Minibinder variants against a Bacillus enoyl-CoA hydratase/isomerase

Target, enoyl-CoA hydratase/isomerase from Bacillus: MDFVKYEQEGSIAYITFNRPEESNSLNEEMLKDLEQYLDEIRVRTDISIVVLQGEGEQAFCTGVDWGEEALYSDEQKRKFQNKIREVLLKVEELTQPTIAAINGAAFDEGFDLILACDFRFASRHAEIGFNQKNPGTIPYAGAVRRLPKLIGEGKALELILTTKILNAHDAYAYGLLTRVSPPEKLFERVKDFAEELSIFKADELRKIKAAVKNGGHPNLF

Starting binder: MSKKEIEDAKPTPENKKKFKKLLKEAKELIEKAKSKGPEFQFLSIFLTFPADEIEDYLEEGDKFSPEFMAQSKKEVKEQIKELKKKL

Predicted complex (target, then binder):
């Protein structure tokens, strides 16, 4: 029940991953709650901006909770991975601008998740990347498509092939982050940015986002 | 970033003095924009964020890479120029 928290302040929706003692890792219940909030937010005309953040100071989201998947058959694992892809697509397909407030580690599917957001604000201590045992494993949750668009094919290949973990300053230099801040200032600065964007009407923000995402195609709302 | 730009962003007393001067100029322009109303306040946000990074650097310089701070410095200079055009 409390694995994902939802709060609204004015026109800004805040989604908070709330498994800090498990590094805000994804499990089926968390995905179900997240999907439900995304579905509700998508049709809301009173929400202009969505913020995704993690509870605690250690992690934004470190990916799938493999402890729950230890006994999965190959078919169950594939279905879980498909569900992750579906939910992350719902983040990307939100008409409202999305801000990832990266309060700590964003690994694996958690990295895929921040790539699905429009803006990425990170704490100075955040670490970002594919924390996988086998370098060169092909990410299944969207990074193959999203990462090259942000940082170019060469750096995307480097991150996938080497499983190099970036600190926040290097992630910024790669083009992944909008801003880096001291840990204690992250949420305030994200809130300030969201409030400044809310000077635009919600439908104006949606049209601008759609134009940028679709190369200027005006009719894809 | 050039090697010189990175060297000029290291947290030495001399470099911090130059960052302080730049921060003062940025803050004055931000306050001018805010005094003109909400539209101009919104325009100042793109200067406010890199200015905040410089202020963080002046407080805790050894916790920020010179490469990151060189980029912040460049962005502040660019955004000052852009905001002045609109004021």
């Amino acid at each position: 029940m409390d694995f994902v928290k939802y709060e609204q302040e004015g026109s800004i929706a805040y989604i908070t991953f709330n498994r800090p003692e498990e590094s805000n890792s994804l499990n089926e219940e968390m995905l179900k709650d997240l999907e439900q909030y995304l579905d509700e937010i998508r049709v809301r005309t009173d929400i202009s901006i969505v913020v995704l953040q993690g509870e605690g100071e250690q992690a934004f989201c470190t990916g799938v909770d493999w402890g729950e998947e230890a006994l999965y058959s190959d078919e169950q694992k594939r279905k879980f991975q498909n569900k992750i892809r579906e939910v992350l697509l719902k983040v990307e397909e939100l008409t409202q601008p999305t801000i990832a407030a990266i309060n700590g580690a964003a690994f694996d599917e958690g990295f895929d998740l921040i790539l699905a957001c429009d803006f990425r604000f990170a704490s100075r201590h955040a670490e970002i990347g594919f924390n996988q045992k086998n370098p060169g494993t092909i990410p299944y949750a969207g990074a193959v498509r999203r990462l090259p668009k942000l940082i170019g094919e060469g750096k995307a290949l480097e991150l996938i092939l080497t499983t190099k973990i970036l600190n926040a300053h290097d992630a910024y230099a790669y083009g992944l982050l909008t801003r880096v801040s001291p840990p204690e200032k992250l949420f305030e600065r994200v809130k300030d940015f969201a409030e400044e964007l809310s000077i635009f009407k919600a439908d104006e923000l949606r049209k601008i986002k759609a134009a940028v995402k679709n190369g200027g195609h005006p009719n894809l709302f | 970033m050039s090697k010189k730009e990175i060297e000029d962003a290291k947290p030495t007393p001399e470099n911090k003095k130059k960052f302080k001067k730049l921060l003062k100029e940025a803050k004055e322009l931000i306050e001018k924009a805010k005094s003109k109303g909400p539209e101009f306040q919104f325009l100042s946000i793109f200067l406010t964020f890199p200015a905040d990074e410089i202020e963080d650097y002046l407080e805790e310089g050894d916790k920020f890479s010179p490469e990151f701070m060189a980029q912040s410095k460049k962005e502040v200079k660019e955004q000052i120029k852009e905001l002045k055009k609109k004021l």

All structures and binding changes below were predicted by a computational model, and none was measured.

Mutant 1. Two binder swaps came together: aspartate 52 to lysine and phenylalanine 64 to asparagine. Asp52, in helix 3, had formed a salt bridge with target Arg189, while Phe64, in a loop, had rested against target Arg124, His169 and Pro182. The mutant ranked higher than the start and became the current lead. Asn64 hydrogen-bonded to His169, and Lys52 lay against Arg189 despite their like charges. The new hydrogen bond may have outweighed that repulsion, but neither swap was tried alone.

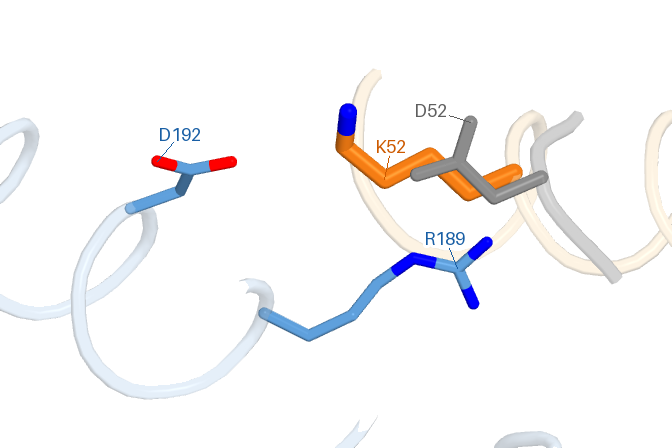
Binder aspartate 52 to lysine, with the old side chain in gray, the new one in orange, and target Arg189 and Asp192 in blue. Only one of the repeated predictions is pictured each time, with dashes for its possible hydrogen bonds; the description keeps to bonds found in a majority of the models.

Mutant 2. In binder helix 3, phenylalanine 46 to lysine was paired with proline 50 to glycine. Phe46 had made no steady target contact, and Pro50 had touched target Arg179. Computed binding went down sharply. The binder could not be placed with confidence. A new charge at 46, a more flexible backbone at 50, or both could have been responsible.

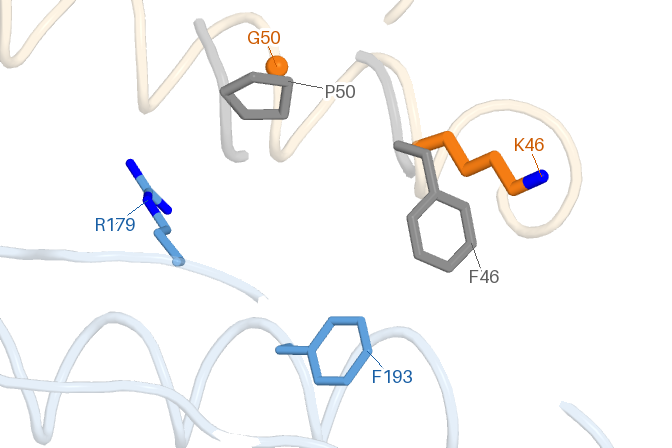
Binder proline 50 to glycine and phenylalanine 46 to lysine, with target Arg179 and Phe193.

Mutant 3. The swap was phenylalanine 49 to isoleucine, in binder helix 3, where the ring had lain against target Arg179, Asp192, Phe193 and Glu196. This mutant scored far below the current lead. No reliable complex emerged, suggesting that a shorter, branched side chain could not cover the same surface, even though it was also hydrophobic.

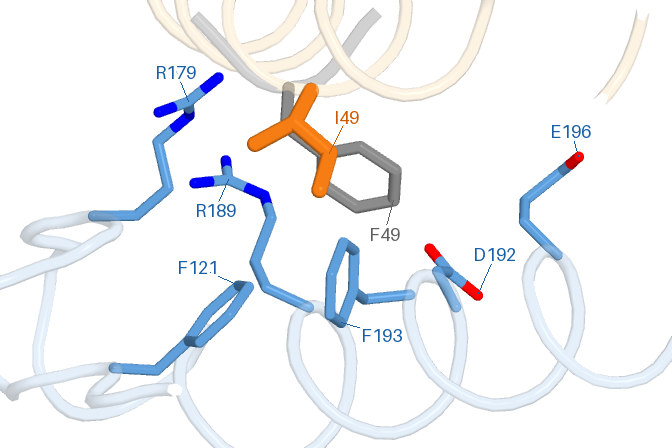
Binder phenylalanine 49 to isoleucine, among target residues including Arg179, Asp192, Phe193 and Glu196.

Mutant 4. Binder helix 3 received glutamate 60 to tryptophan. Glu60 had formed a salt bridge with target Arg124, touched target Pro182 and sat near the like charge of target Glu184. The mutant came out far behind in the prediction. Its position on the target was uncertain, plausibly because the salt bridge was gone, with the bulky ring perhaps adding strain.

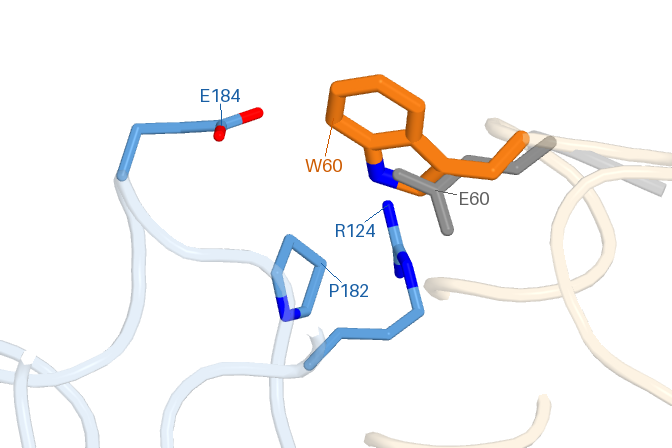
Binder glutamate 60 to tryptophan, beside target Arg124, Pro182 and Glu184.

Mutant 5. Lysine 63 to leucine changed a binder loop residue that had leaned on target Arg124. The swap was predicted to weaken binding. Leu63 still touched Arg124, but binder Glu53 lost its packing against target Arg179 and its hydrogen bond to the backbone of target Val180. The cost may therefore have come from a small shift elsewhere in the interface.

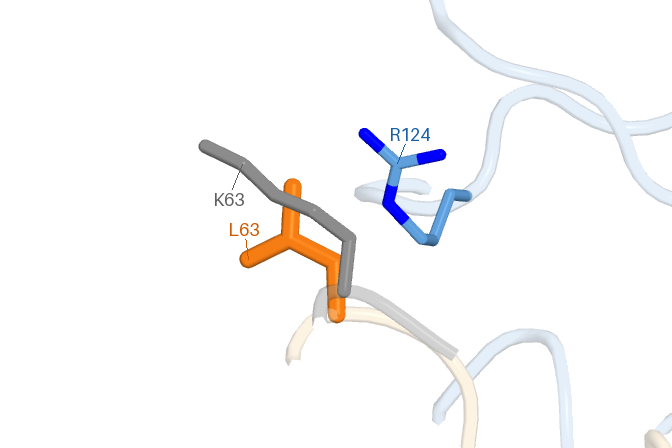
Binder lysine 63 to leucine, next to target Arg124.

Mutant 6. The swap was aspartate 56 to alanine, in binder helix 3. Asp56 had touched target Pro182 and formed salt bridges with target Lys185 and Arg189. The mutant ranked far lower than the current lead. It had no dependable bound arrangement, probably because a methyl group could not replace the negative charge that had paired with those basic residues.

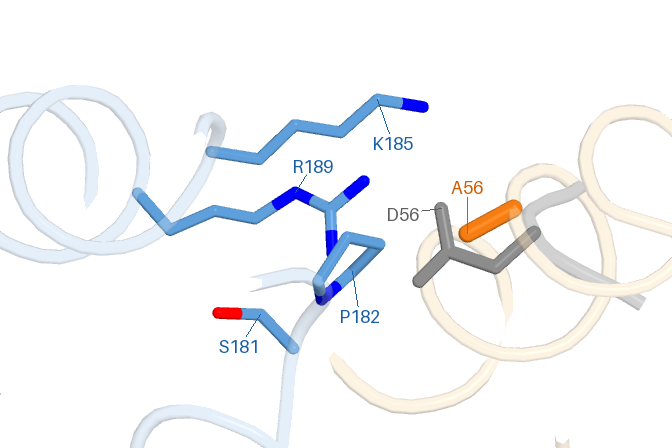
Binder aspartate 56 to alanine, laid onto the earlier design's pose, with target Ser181, Pro182, Lys185 and Arg189.

Mutant 7. Isoleucine 30 to leucine altered a position in binder helix 2 with no lasting target contact. Computed binding stayed about level, and the current lead was kept. Leu30 also stayed clear of the target. Elsewhere, binder Phe42 gained contact with target Glu196, while binder Gln41 lost target Ile199 and binder Glu53 lost its hydrogen bond to target Val180. Exchanging similar hydrophobic residues away from the interface seemed to be tolerated.

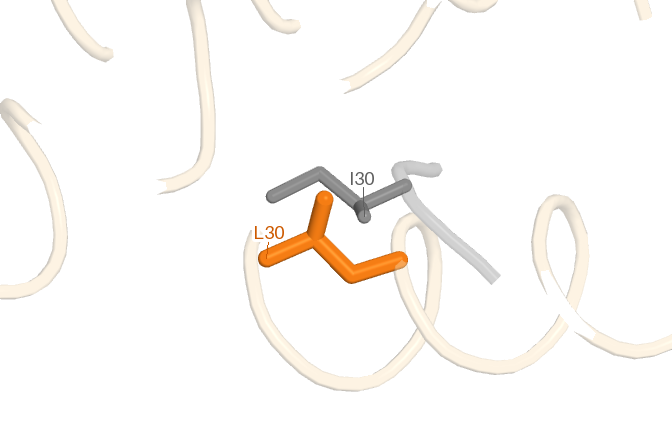
Binder isoleucine 30 to leucine, with no target residue near enough to draw.

Mutant 8. Glutamate 75 to lysine reversed a charge in binder helix 4. Glu75 had hydrogen-bonded to target Tyr172 and formed a salt bridge with target Arg179. The swap was predicted to weaken binding greatly. The model settled on no convincing complex, likely because lysine put a positive charge where the arginine had met a negative one.

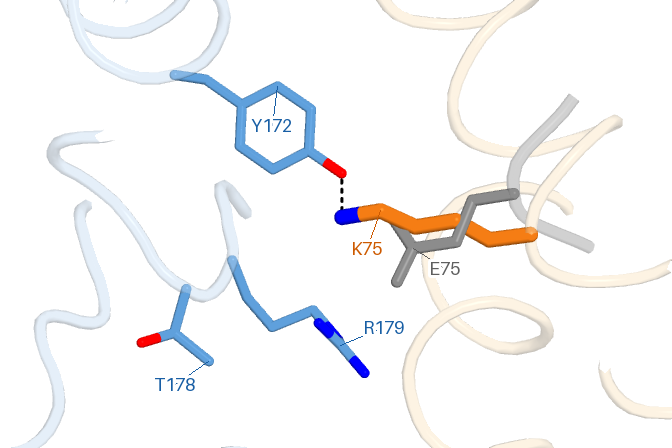
Binder glutamate 75 to lysine, with target Tyr172, Thr178 and Arg179.

Mutant 9. Phenylalanine 46 to glutamate returned to binder helix 3, where Phe46 had shown no consistent target contact. The mutant scored far below the current lead. Its placement was unreliable, and the contacts did not explain why. Both mutants with a charge here fared poorly, hinting that this position near target Phe193 preferred a nonpolar residue.

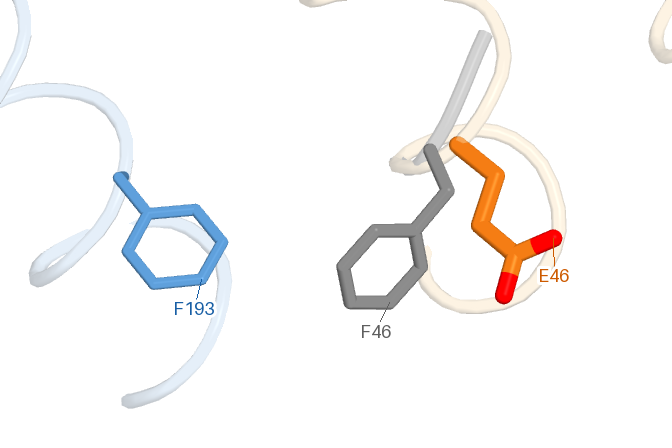
Binder phenylalanine 46 to glutamate, near target Phe193.

Mutant 10. The swap was phenylalanine 42 to arginine, in binder helix 3, where the ring had rested on target Phe200. Computed binding went up markedly, and this mutant became the current lead. Arg42 kept the Phe200 contact and added a salt bridge with target Glu204. Binder Ile45, Phe46 and Phe49 also gained contacts with target Phe200, Phe119 and Arg189, respectively, and the close approach of like charges between binder Lys52 and target Arg189 disappeared. Arginine probably suited the site because its long side chain could lie along a ring and still reach an acid.

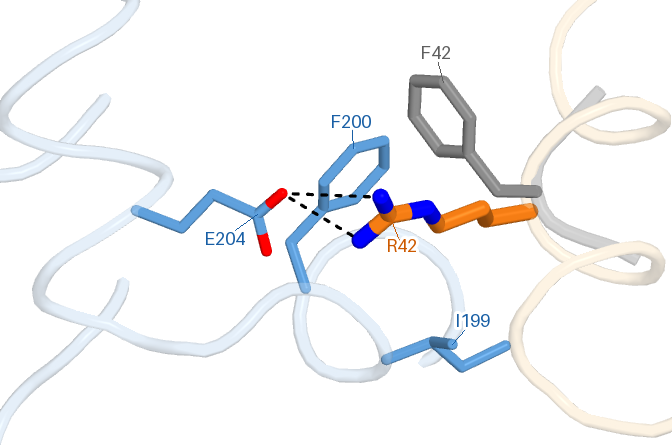
Binder phenylalanine 42 to arginine, with target Ile199, Phe200 and Glu204.

Mutant 11. Isoleucine 45 to valine, in binder helix 3, was combined with phenylalanine 68 to tyrosine, in helix 4. Ile45 had touched target Phe193, Glu196 and Phe200, and Phe68 had nestled against target His169, Tyr172 and Val180. In the prediction, the pair came out far behind the current lead. No trustworthy pose was found. Valine may have left a gap, or the tyrosine hydroxyl may have fitted poorly, but the effects could not be separated.

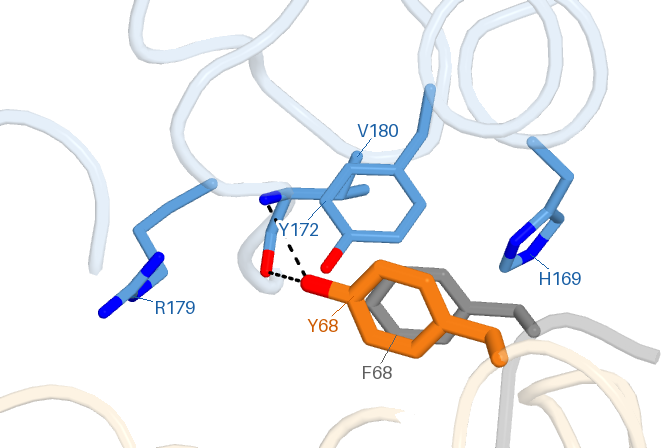
Binder phenylalanine 68 to tyrosine, with target His169, Tyr172, Arg179 and Val180.

Mutant 12. Phenylalanine 68 to serine was made alone, at the binder position that had contacted target His169, Tyr172 and Val180. It ranked much lower than the current lead. The model could not position the binder confidently. A small polar side chain presumably left this largely aromatic and nonpolar patch uncovered.

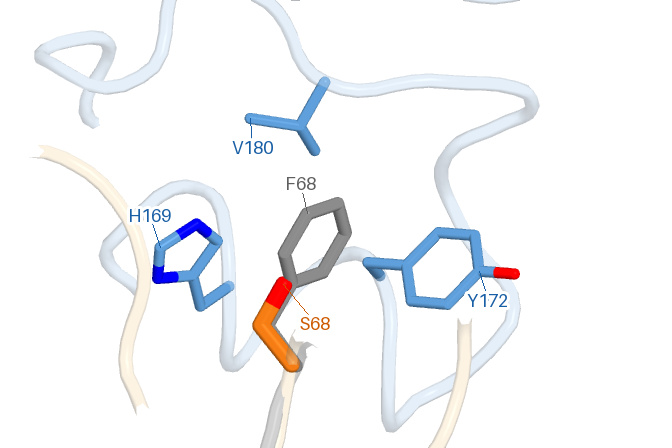
Binder phenylalanine 68 to serine, laid onto the earlier design's pose, with target His169, Tyr172 and Val180.

Mutant 13. Binder helix 2 received lysine 34 to leucine. Lys34 had only grazed target Glu196. Computed binding went down steeply. Leu34 made no steady target contact, and binder Phe49 lost touch with target Arg189. Those changes did not explain so large a drop, though a longer-range attraction between the lysine and Glu196 may have mattered.

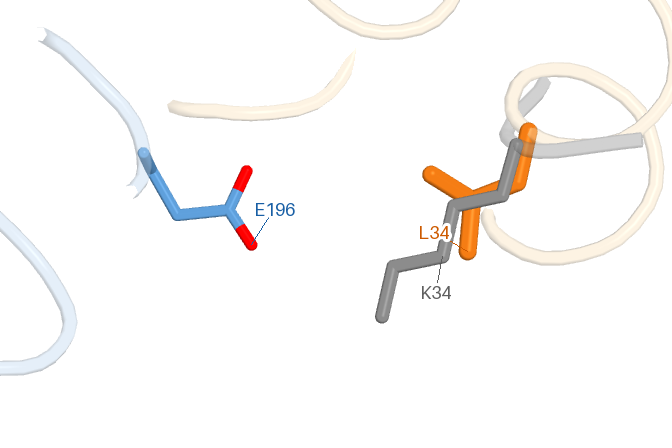
Binder lysine 34 to leucine, near target Glu196.

Mutant 14. The swap was glutamate 60 to arginine, in binder helix 3. Glu60 had still paired with target Arg124 and touched target Pro182, close to target Glu184. The mutant scored far below the current lead. Its bound position was unresolved. Arginine might have paired with Glu184, but this result and the tryptophan mutant together suggested that the salt bridge to Arg124 mattered more.

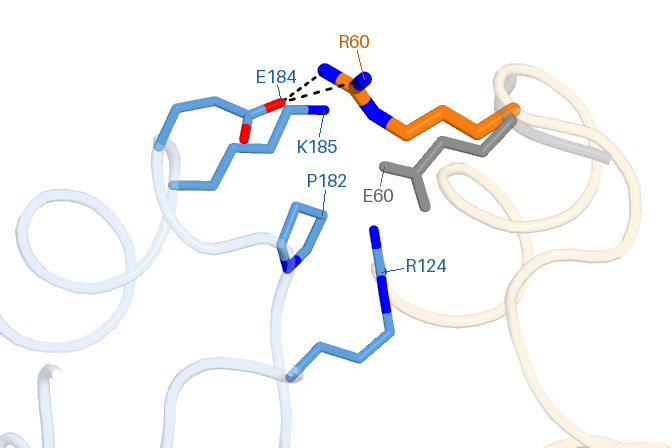
Binder glutamate 60 to arginine, with target Arg124, Pro182, Glu184 and Lys185.

Mutant 15. Serine 72 to isoleucine changed a residue in binder helix 4 that had lacked any steady target contact. The swap was predicted to strengthen binding and was carried into the current lead. Ile72 packed against target Tyr172. The larger nonpolar side chain probably reached a ring that serine could not, extending the patch beside binder Phe68.

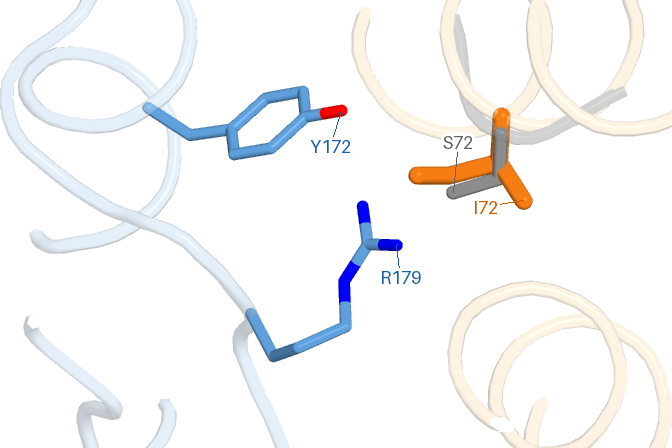
Binder serine 72 to isoleucine, with target Tyr172 and Arg179.

Mutant 16. Lysine 18 to glutamate, in binder helix 2, accompanied arginine 42 to tyrosine, in helix 3. Lys18 had made no regular target contact, whereas Arg42 had lain against target Ile199 and Phe200 and paired with target Glu204. The mutant ranked far lower than the current lead. No confident complex was predicted. Losing the salt bridge was a plausible cause, but the charge reversal at 18 could also have contributed.

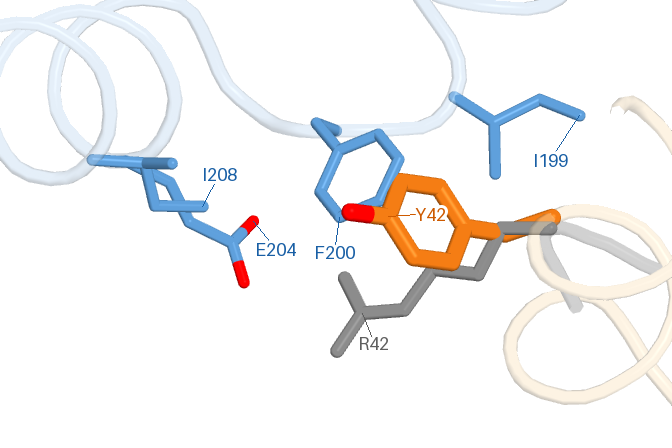
Binder arginine 42 to tyrosine, laid onto the earlier design's pose, with target Ile199, Phe200, Glu204 and Ile208.

The best design overall was mutant 15, which ranked far higher than the start and had a confidently predicted interface. It carried aspartate 52 to lysine, phenylalanine 64 to asparagine, phenylalanine 42 to arginine and serine 72 to isoleucine.

Final binder: MSKKEIEDAKPTPENKKKFKKLLKEAKELIEKAKSKGPEFQRLSIFLTFPAKEIEDYLEEGDKNSPEFMAQIKKEVKEQIKELKKKL

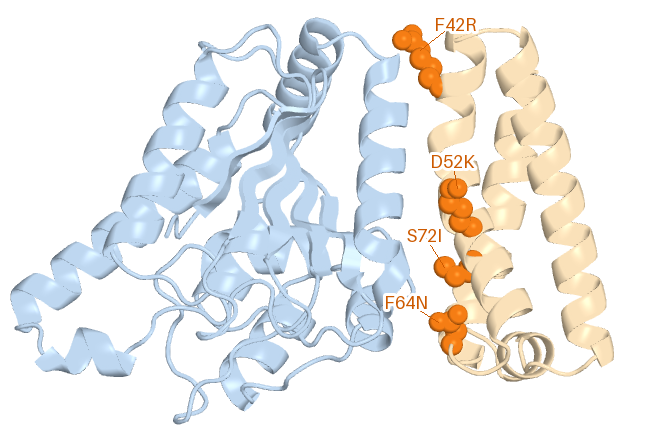
The whole final complex, with the target in pale blue, the binder in pale orange and the side chains that differ from the start as orange spheres.

Against this target, the predictions favored an interface carried by binder helices 3 and 4, with nonpolar packing supported by matched charges. On helix 3, binder Ile45, Phe46 and Phe49 gathered around target Phe193. On helix 4, binder Phe68 and Ile72 covered target Tyr172. The favored charges were acids at binder positions 56, 60 and 75, facing target Lys185 and Arg189, Arg124, and Arg179, respectively, along with arginine at 42, facing target Glu204. Binder Lys52 and Asn64 were supported only as a pair.

The predictions argued against replacing the binder's rings at 49 or 68 with smaller side chains, putting a charge at 46, or removing or reversing the acids at 56, 60 and 75. They also preferred lysine to leucine at 34 and 63, so sparse contacts did not make a position safe to change.